Questions about a nanobody and the helical face of a CARD domain-containing protein

Near the end of the target's chain, an aspartate sits on a helix beside a phenylalanine, a methionine and a leucine. A binder here has to satisfy a negative charge and a greasy patch side by side. The target is a CARD domain-containing protein from Oryzias melastigma, and the binder is a nanobody. Structures and outcomes alike are computed by a prediction model, not measured, and real binding may differ.

Target sequence: FSAQNLREIRPKFIENVSDPTLKKLLLKLRQCEVITSNEEEKVRAPELKSERARILFDTVKNKGEKASSILMKSLQEEDEFCFDNLMLGIDQ

Starting nanobody, numbered sequentially along the chain: QVQLVESGGGLVQAGGSLRLSCAASRRLSDNFAVAWFRQAPGKEREFVAKIKWSDGSTTYGDSVKGRFTISRDKGKNTVYLQMDSLKPEDTAVYYCAALERSYSRDLLYYTIYWGQGTQVTVSS

Predicted structure:
Amino acid sequence: FSAQNLREIRPKFIENVSDPTLKKLLLKLRQCEVITSNEEEKVRAPELKSERARILFDTVKNKGEKASSILMKSLQEEDEFCFDNLMLGIDQ
Amino acid sequence: QVQLVESGGGLVQAGGSLRLSCAASRRLSDNFAVAWFRQAPGKEREFVAKIKWSDGSTTYGDSVKGRFTISRDKGKNTVYLQMDSLKPEDTAVYYCAALERSYSRDLLYYTIYWGQGTQVTVSS
């Protein structure tokens, strides 16, 4: 996943990812050791789902292209509807 | 590269039916999903329906659920949108889009192909 692709999908991910999907993504990224337990705590801390989504996305993005590809592969596996809508530019 | 050509648009009376087709220029693999979108004058593009090429599973926009049916014919490399109980609000240019997903060396590659659109006009 290129930096340009991530910039384009970031606002839609933050707005549209569901809380159950976010929890599944956190579990998967911890199991794959993409994020640390400290990073997971920071992602879980905000009360707003949108803030949790933002912190997760940016934490993974800042770790590089391979980490970002693992996030997006995990999203595809856990919520293919959300993944396809992000890629196609759908606001649902 | 995939080229998509929509057809089947036209003028129809409210309550009528129309069937749109989206023909792909080459065989689609199971890595594809195909979707229909529409755009009315002065409005943003709206999701209509999506079909997963591999298993044929479908998703519909709320405004068309129960009235429209998306389907595919793998042999003809074509996706269809059957539109029933048409309303004037369904008037729009309808676009076909294909999402191709692939992996190489753990990197996700993603390509969207768009058709040029076909006009659907529903008169009262």

The aspartate is the target's D84. In the starting model, the binder's K50 (CDR2) and R101 (CDR3) form salt bridges with it, and R101 and K52 (CDR2) do the same with the target's E80. The binder's L99, Y110 and I112, all in CDR3, cover the target's M87 and L88. Y103 and L108 (CDR3) reach K73, Q76, F1 and F83, T59 (CDR2) meets F81, and the framework residues F37 and F47 rest against I90. Each step below tries one or more changes on the running best, which at first is this starting design.

Problem: Is binding predicted to be better after Y110→L in CDR3, or not?
Solution: Not. It's predicted to be worse, and Y110 stays. The tyrosine lies against the target's M87, and its side chain hydrogen-bonds to the backbone of M87 and L88. Leucine is greasy but has no polar group to make those bonds, which may be the cost. The model places the variant too uncertainly to show any new contacts.

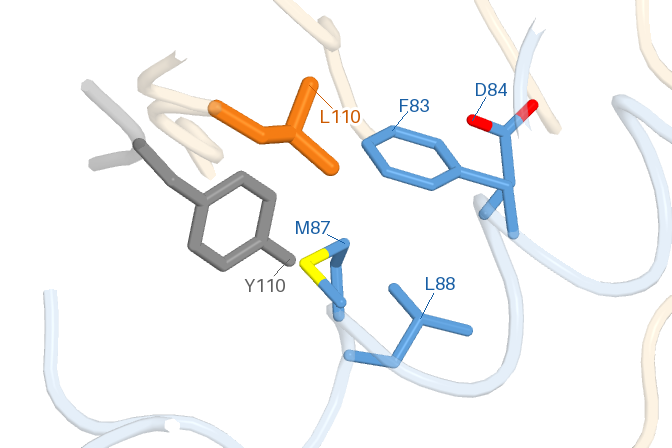
Y110→L, with the old side chain in gray, the new one in orange and the target's F83, D84, M87 and L88 in blue. The close-ups each come from a single predicted structure, whose polar contacts are dashed; the text counts only contacts that most of the models share.

Problem: Does I112→M, near the end of CDR3, give this binder better predicted affinity for the target than the running best has?
Solution: No, poorer predicted affinity, so I112 is kept. The isoleucine sits against the target's L88. Methionine is also hydrophobic but longer and more flexible, so it may settle less firmly there. That is only a guess, since the variant's pose isn't reliable.

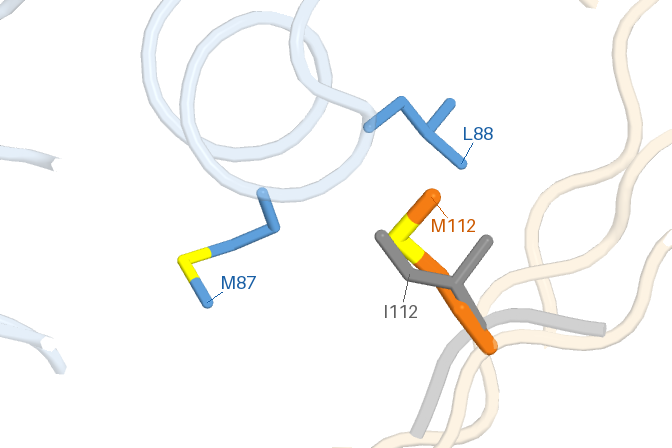
I112→M beside the target's M87 and L88.

Problem: Does the L99→I variant, at the start of CDR3, represent a predicted improvement in binding to the target?
Solution: No, a predicted regression; the running best is unchanged. L99 touches the target's D84, M87 and L88. Isoleucine has the same size and greasiness but branches closer to the backbone, so shape may be what matters. No trustworthy placement of the new side chain is available to test that.

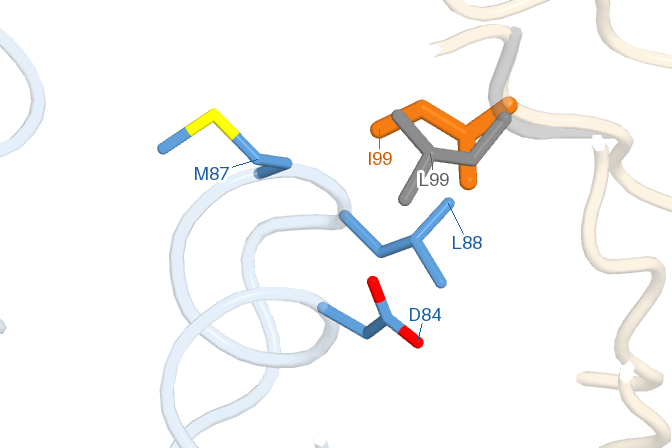
L99→I, laid onto the earlier design's pose, with the target's D84, M87 and L88.

Problem: Is the interaction with the target likely to be reinforced by Y103→Q in CDR3?
Solution: No, the model expects it to be undermined, and Y103 stays. The tyrosine rests against the target's K73 and hydrogen-bonds to Q76. Glutamine can still form hydrogen bonds but lacks the broad aromatic ring, a possible reason for the loss. Where it would sit is unclear from the prediction.

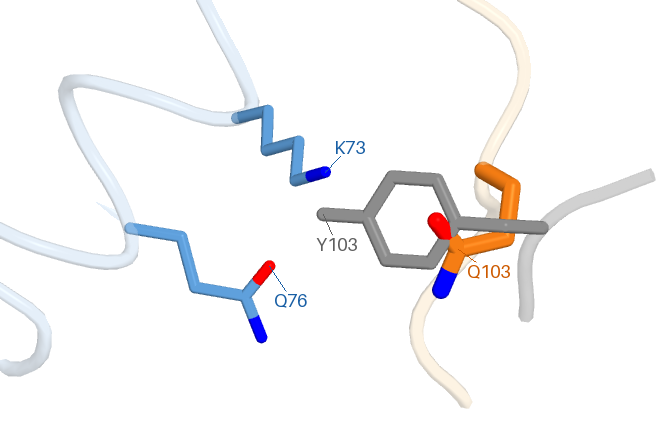
Y103→Q, laid onto the earlier design's pose, with the target's K73 and Q76.

Problem: Is binding predicted to be better after L99→A, or not?
Solution: Not. It's predicted to be worse, and L99 remains. Alanine removes most of the side chain that covers the target's M87 and L88 and touches D84. Less hydrophobic surface probably means a weaker hold, though the variant has no dependable pose.

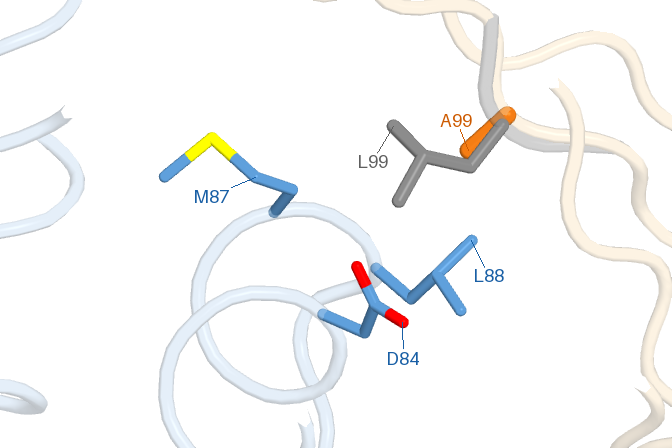
L99→A, laid onto the earlier design's pose, with the target's D84, M87 and L88.

Problem: Does K50→R in CDR2 give this binder better predicted affinity than the running best has?
Solution: No, about equal predicted affinity, so the change isn't carried forward. Both side chains are positively charged, and both lie against the target's D84 and form a salt bridge with it, which fits the flat result. Elsewhere, the binder's Y110 gains contact with the target's F1 and loses its hydrogen bond to the backbone of M87.

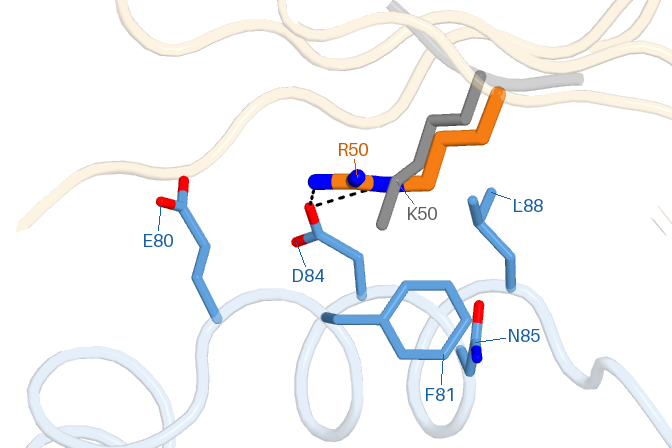
K50→R with the target's E80, F81, D84, N85 and L88.

Problem: Does the A33→V variant, in CDR1, represent a predicted improvement in binding to the target?
Solution: Yes, a large predicted improvement, and V33 joins the running best. Alanine only grazes the target's D84; valine lightly touches both D84 and L88. The extra hydrophobic bulk near L88 may help, but so slight a contact hardly accounts for so large a gain. Y110 again trades its bond to the M87 backbone for contact with F1, and K52 no longer lies against E80.

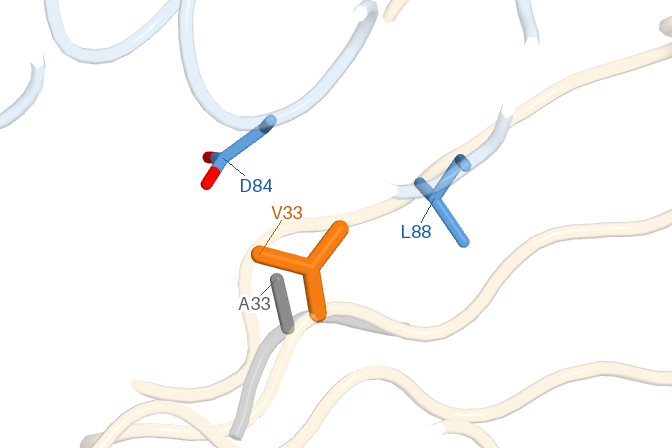
A33→V with the target's D84 and L88.

Problem: Is the interaction with the target likely to be reinforced by R101→K + I112→F, both in CDR3?
Solution: No, the prediction is that it's undermined, and neither change is kept. K101 preserves the salt bridges to the target's E80 and D84 and the contact with F83, while F112 touches M87 and L88 as lightly as I112 did. The visible losses are elsewhere: L99 leaves D84, and L108 leaves M72. The step can't say which change is responsible.

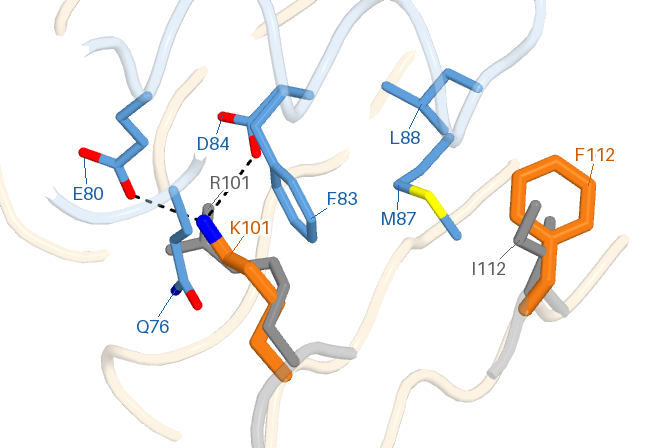
R101→K + I112→F with the target's Q76, E80, F83, D84, M87 and L88.

Problem: Is binding predicted to be better after Y110→V, or not?
Solution: Better, yes, by the model's estimate, and V110 is carried forward. In the running best, Y110 rests against the target's F1 and M87. V110 keeps M87 and turns from F1 to F83. A compact, greasy side chain may suit that pair, but this doesn't explain why leucine did poorly here. That change was tried before V33 was in place, so the two results aren't directly comparable.

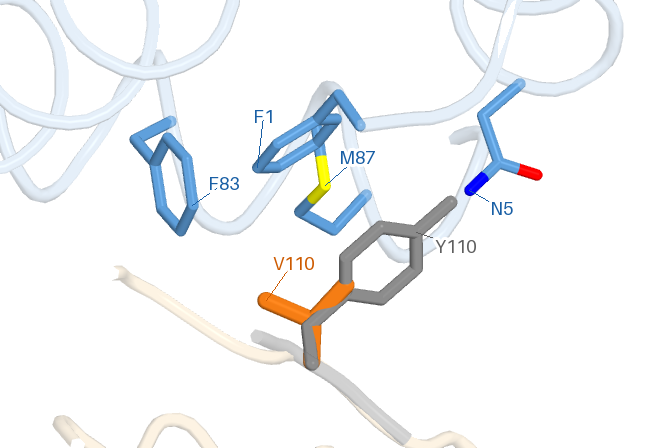
Y110→V with the target's F1, N5, F83 and M87.

Problem: Does R105→D in CDR3 give this binder better predicted affinity for the target than the running best has?
Solution: No, about equal predicted affinity, so R105 stays. Neither side chain has a steady contact with the target, which fits the lack of effect even though the charge is reversed. The neighboring D106 does gain a salt bridge with the target's K73, with no expected benefit overall.

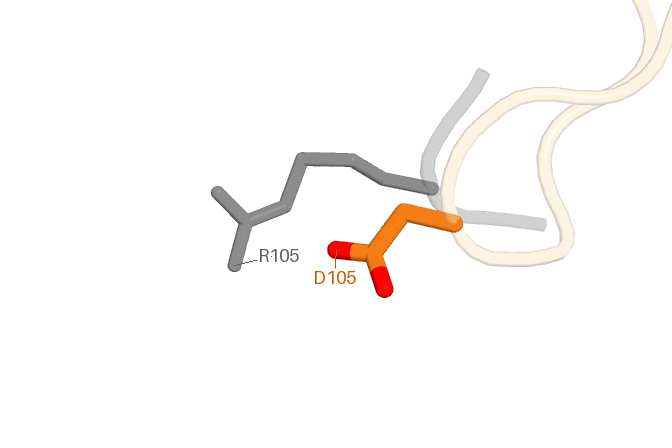
R105→D, with no target residue close enough to be drawn.

Problem: Does the Y109→G + I112→F variant, in CDR3, represent a predicted improvement in binding?
Solution: No, a severe predicted regression, and both changes are dropped. Position 109 has no steady target contact before or after. F112 lies more fully against the target's M87 and L88 than I112 does, while L99 loses D84. The contacts don't explain so large a drop, and the two changes can't be separated.

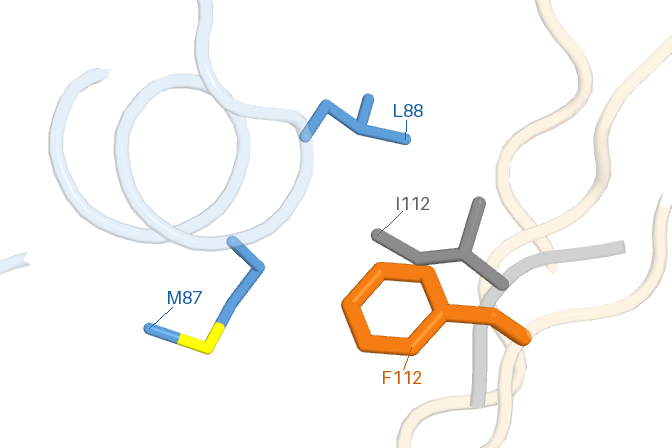
I112→F with the target's M87 and L88.

Problem: Is the interaction with the target likely to be reinforced by R101→Y?
Solution: No, it's predicted to be badly undermined, and R101 stays. The arginine bridges the target's E80 and D84. Tyrosine, with no positive charge, instead rests against Q76 and hydrogen-bonds to it. Losing the charge pairing is the likely cause, even though K50 gains a salt bridge with D84 and L107 touches E65 and K66. L99 also leaves D84, and V110 leaves F83.

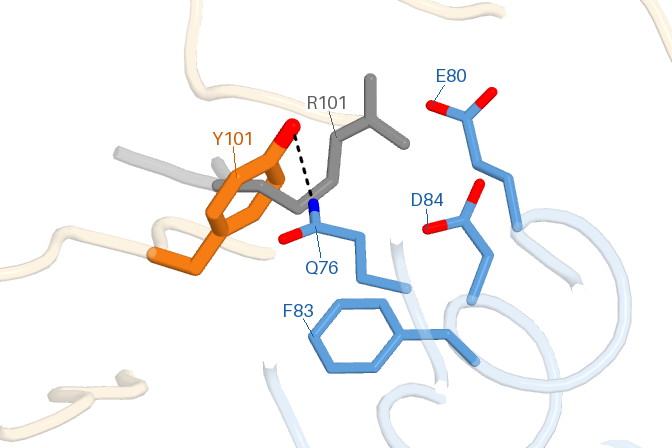
R101→Y with the target's Q76, E80, F83 and D84.

Problem: Is binding predicted to be better after D106→S in CDR3, or not?
Solution: Not better; the prediction is unchanged, and D106 is kept. The aspartate only skims the target's K73. With serine, the binder's backbone at this position hydrogen-bonds to K73. One weak contact seems to replace another.

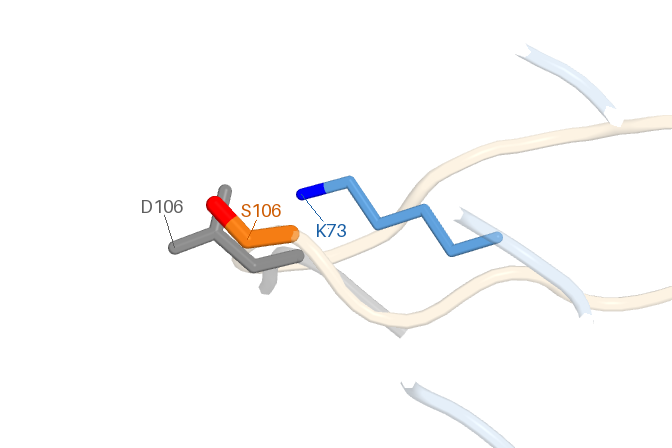
D106→S with the target's K73.

Problem: Does Y103→N give this binder better predicted affinity than the running best has?
Solution: No, about equal predicted affinity, and Y103 remains. The tyrosine's contact with the target's K73 and its hydrogen bond to Q76 both vanish, and N103 makes no steady contact of its own. Those interactions therefore seem to add little in this version of the binder. Why glutamine fared worse in the starting design isn't clear from the contacts.

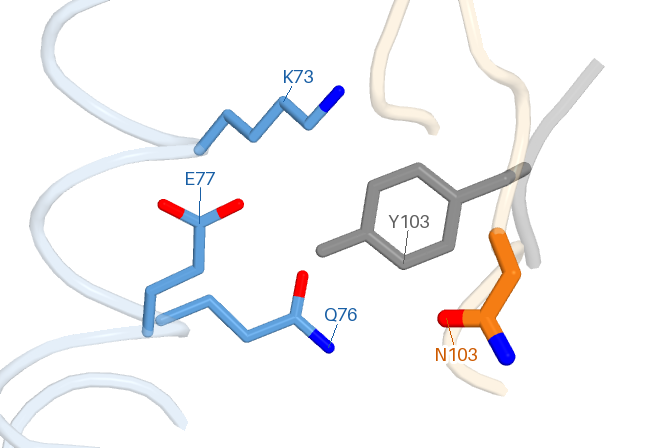
Y103→N with the target's K73, Q76 and E77.

Problem: Does the R101→K + T111→S variant, in CDR3, represent a predicted improvement in binding to the target?
Solution: Yes, a predicted improvement, and both changes enter the running best. K101 keeps the salt bridges with the target's E80 and D84, hydrogen-bonds to Q76, and lies against Q76 and F83. Keeping the positive charge while gaining Q76 may help. Position 111 touches nothing steadily in either form, but its share can't be ruled out. Y103 loses its bond to Q76, and L108 loses F1.

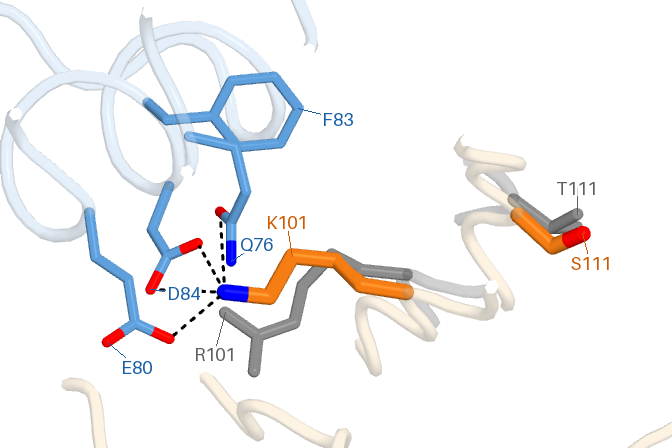
R101→K + T111→S with the target's Q76, E80, F83 and D84.

Problem: Is the interaction with the target likely to be reinforced by V33→H in CDR1?
Solution: No, the model expects it to be severely undermined, and V33 stays. Valine lightly touches the target's D84 and L88. Histidine is larger and more polar, and may fit poorly in this spot. The variant's pose is too uncertain to show what replaces those contacts.

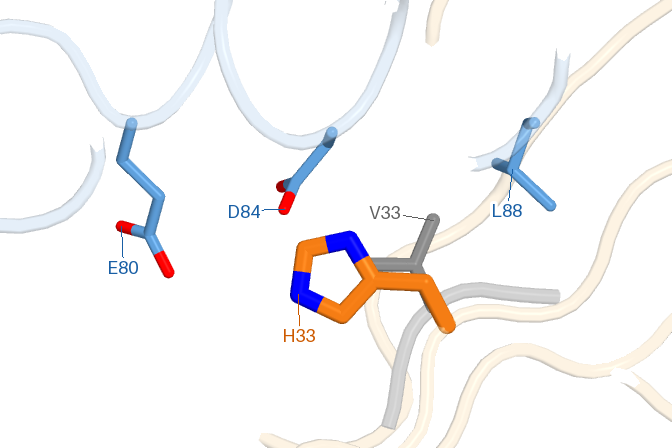
V33→H with the target's E80, D84 and L88.

Problem: Is binding predicted to be better after V33→A + V110→Y, or not?
Solution: Not. It's predicted to be far worse, and both valines stay. A33 loses the light touch on the target's L88, and Y110 swaps F83 for F1 while keeping M87. L108 gains F1, without rescuing the design. The result agrees with the earlier gains from each valine, though this step doesn't divide the loss between them.

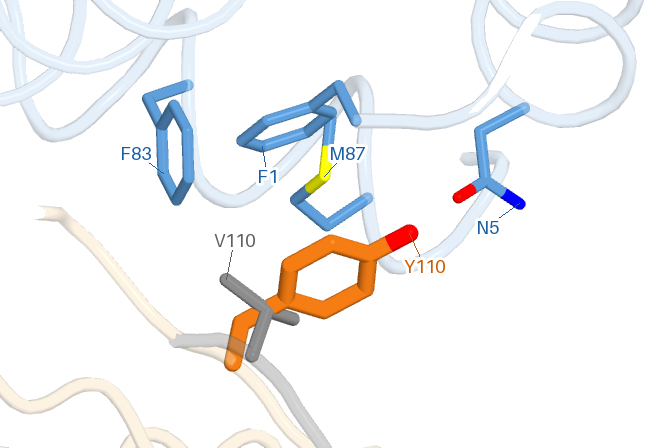
V110→Y with the target's F1, N5, F83 and M87.

The overall best is therefore the running best after R101→K + T111→S. It carries A33→V, Y110→V, R101→K and T111→S, and is predicted to bind far better than the starting design.

Final nanobody: QVQLVESGGGLVQAGGSLRLSCAASRRLSDNFVVAWFRQAPGKEREFVAKIKWSDGSTTYGDSVKGRFTISRDKGKNTVYLQMDSLKPEDTAVYYCAALEKSYSRDLLYVSIYWGQGTQVTVSS

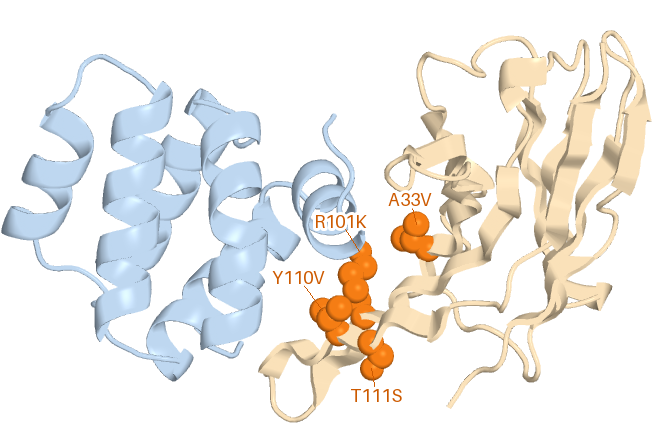
The whole final complex, with the target in pale blue, the binder in pale orange and the side chains that differ from the start as orange spheres.

What does this target want from a binder? The predictions favor positive charge facing E80 and D84. At position 101, lysine and arginine both make those salt bridges, while tyrosine is predicted to be far worse. Lysine gained only alongside T111→S and lost alongside I112→F, so its own merit over arginine is unproven. At position 50, lysine and arginine look interchangeable. K52 holds a salt bridge with E80 in the final model, though no step tests it.

Around M87 and L88, the predictions favor hydrophobic side chains of particular shapes. L99 is best left as leucine, since isoleucine and alanine both look worse. I112 is best left as isoleucine: methionine looks worse, and phenylalanine appears only in losing pairs. Valine is favored at 33 over alanine and histidine, and at 110 over tyrosine; leucine at 110 failed only in the starting design.

The edge near K73 looks more forgiving. Changes at 105 and 106 make little predicted difference, and Y103 tolerates asparagine in a later version, although glutamine hurt the starting design. The things to avoid are losing the positive charge at 101, trimming L99, and putting histidine at 33.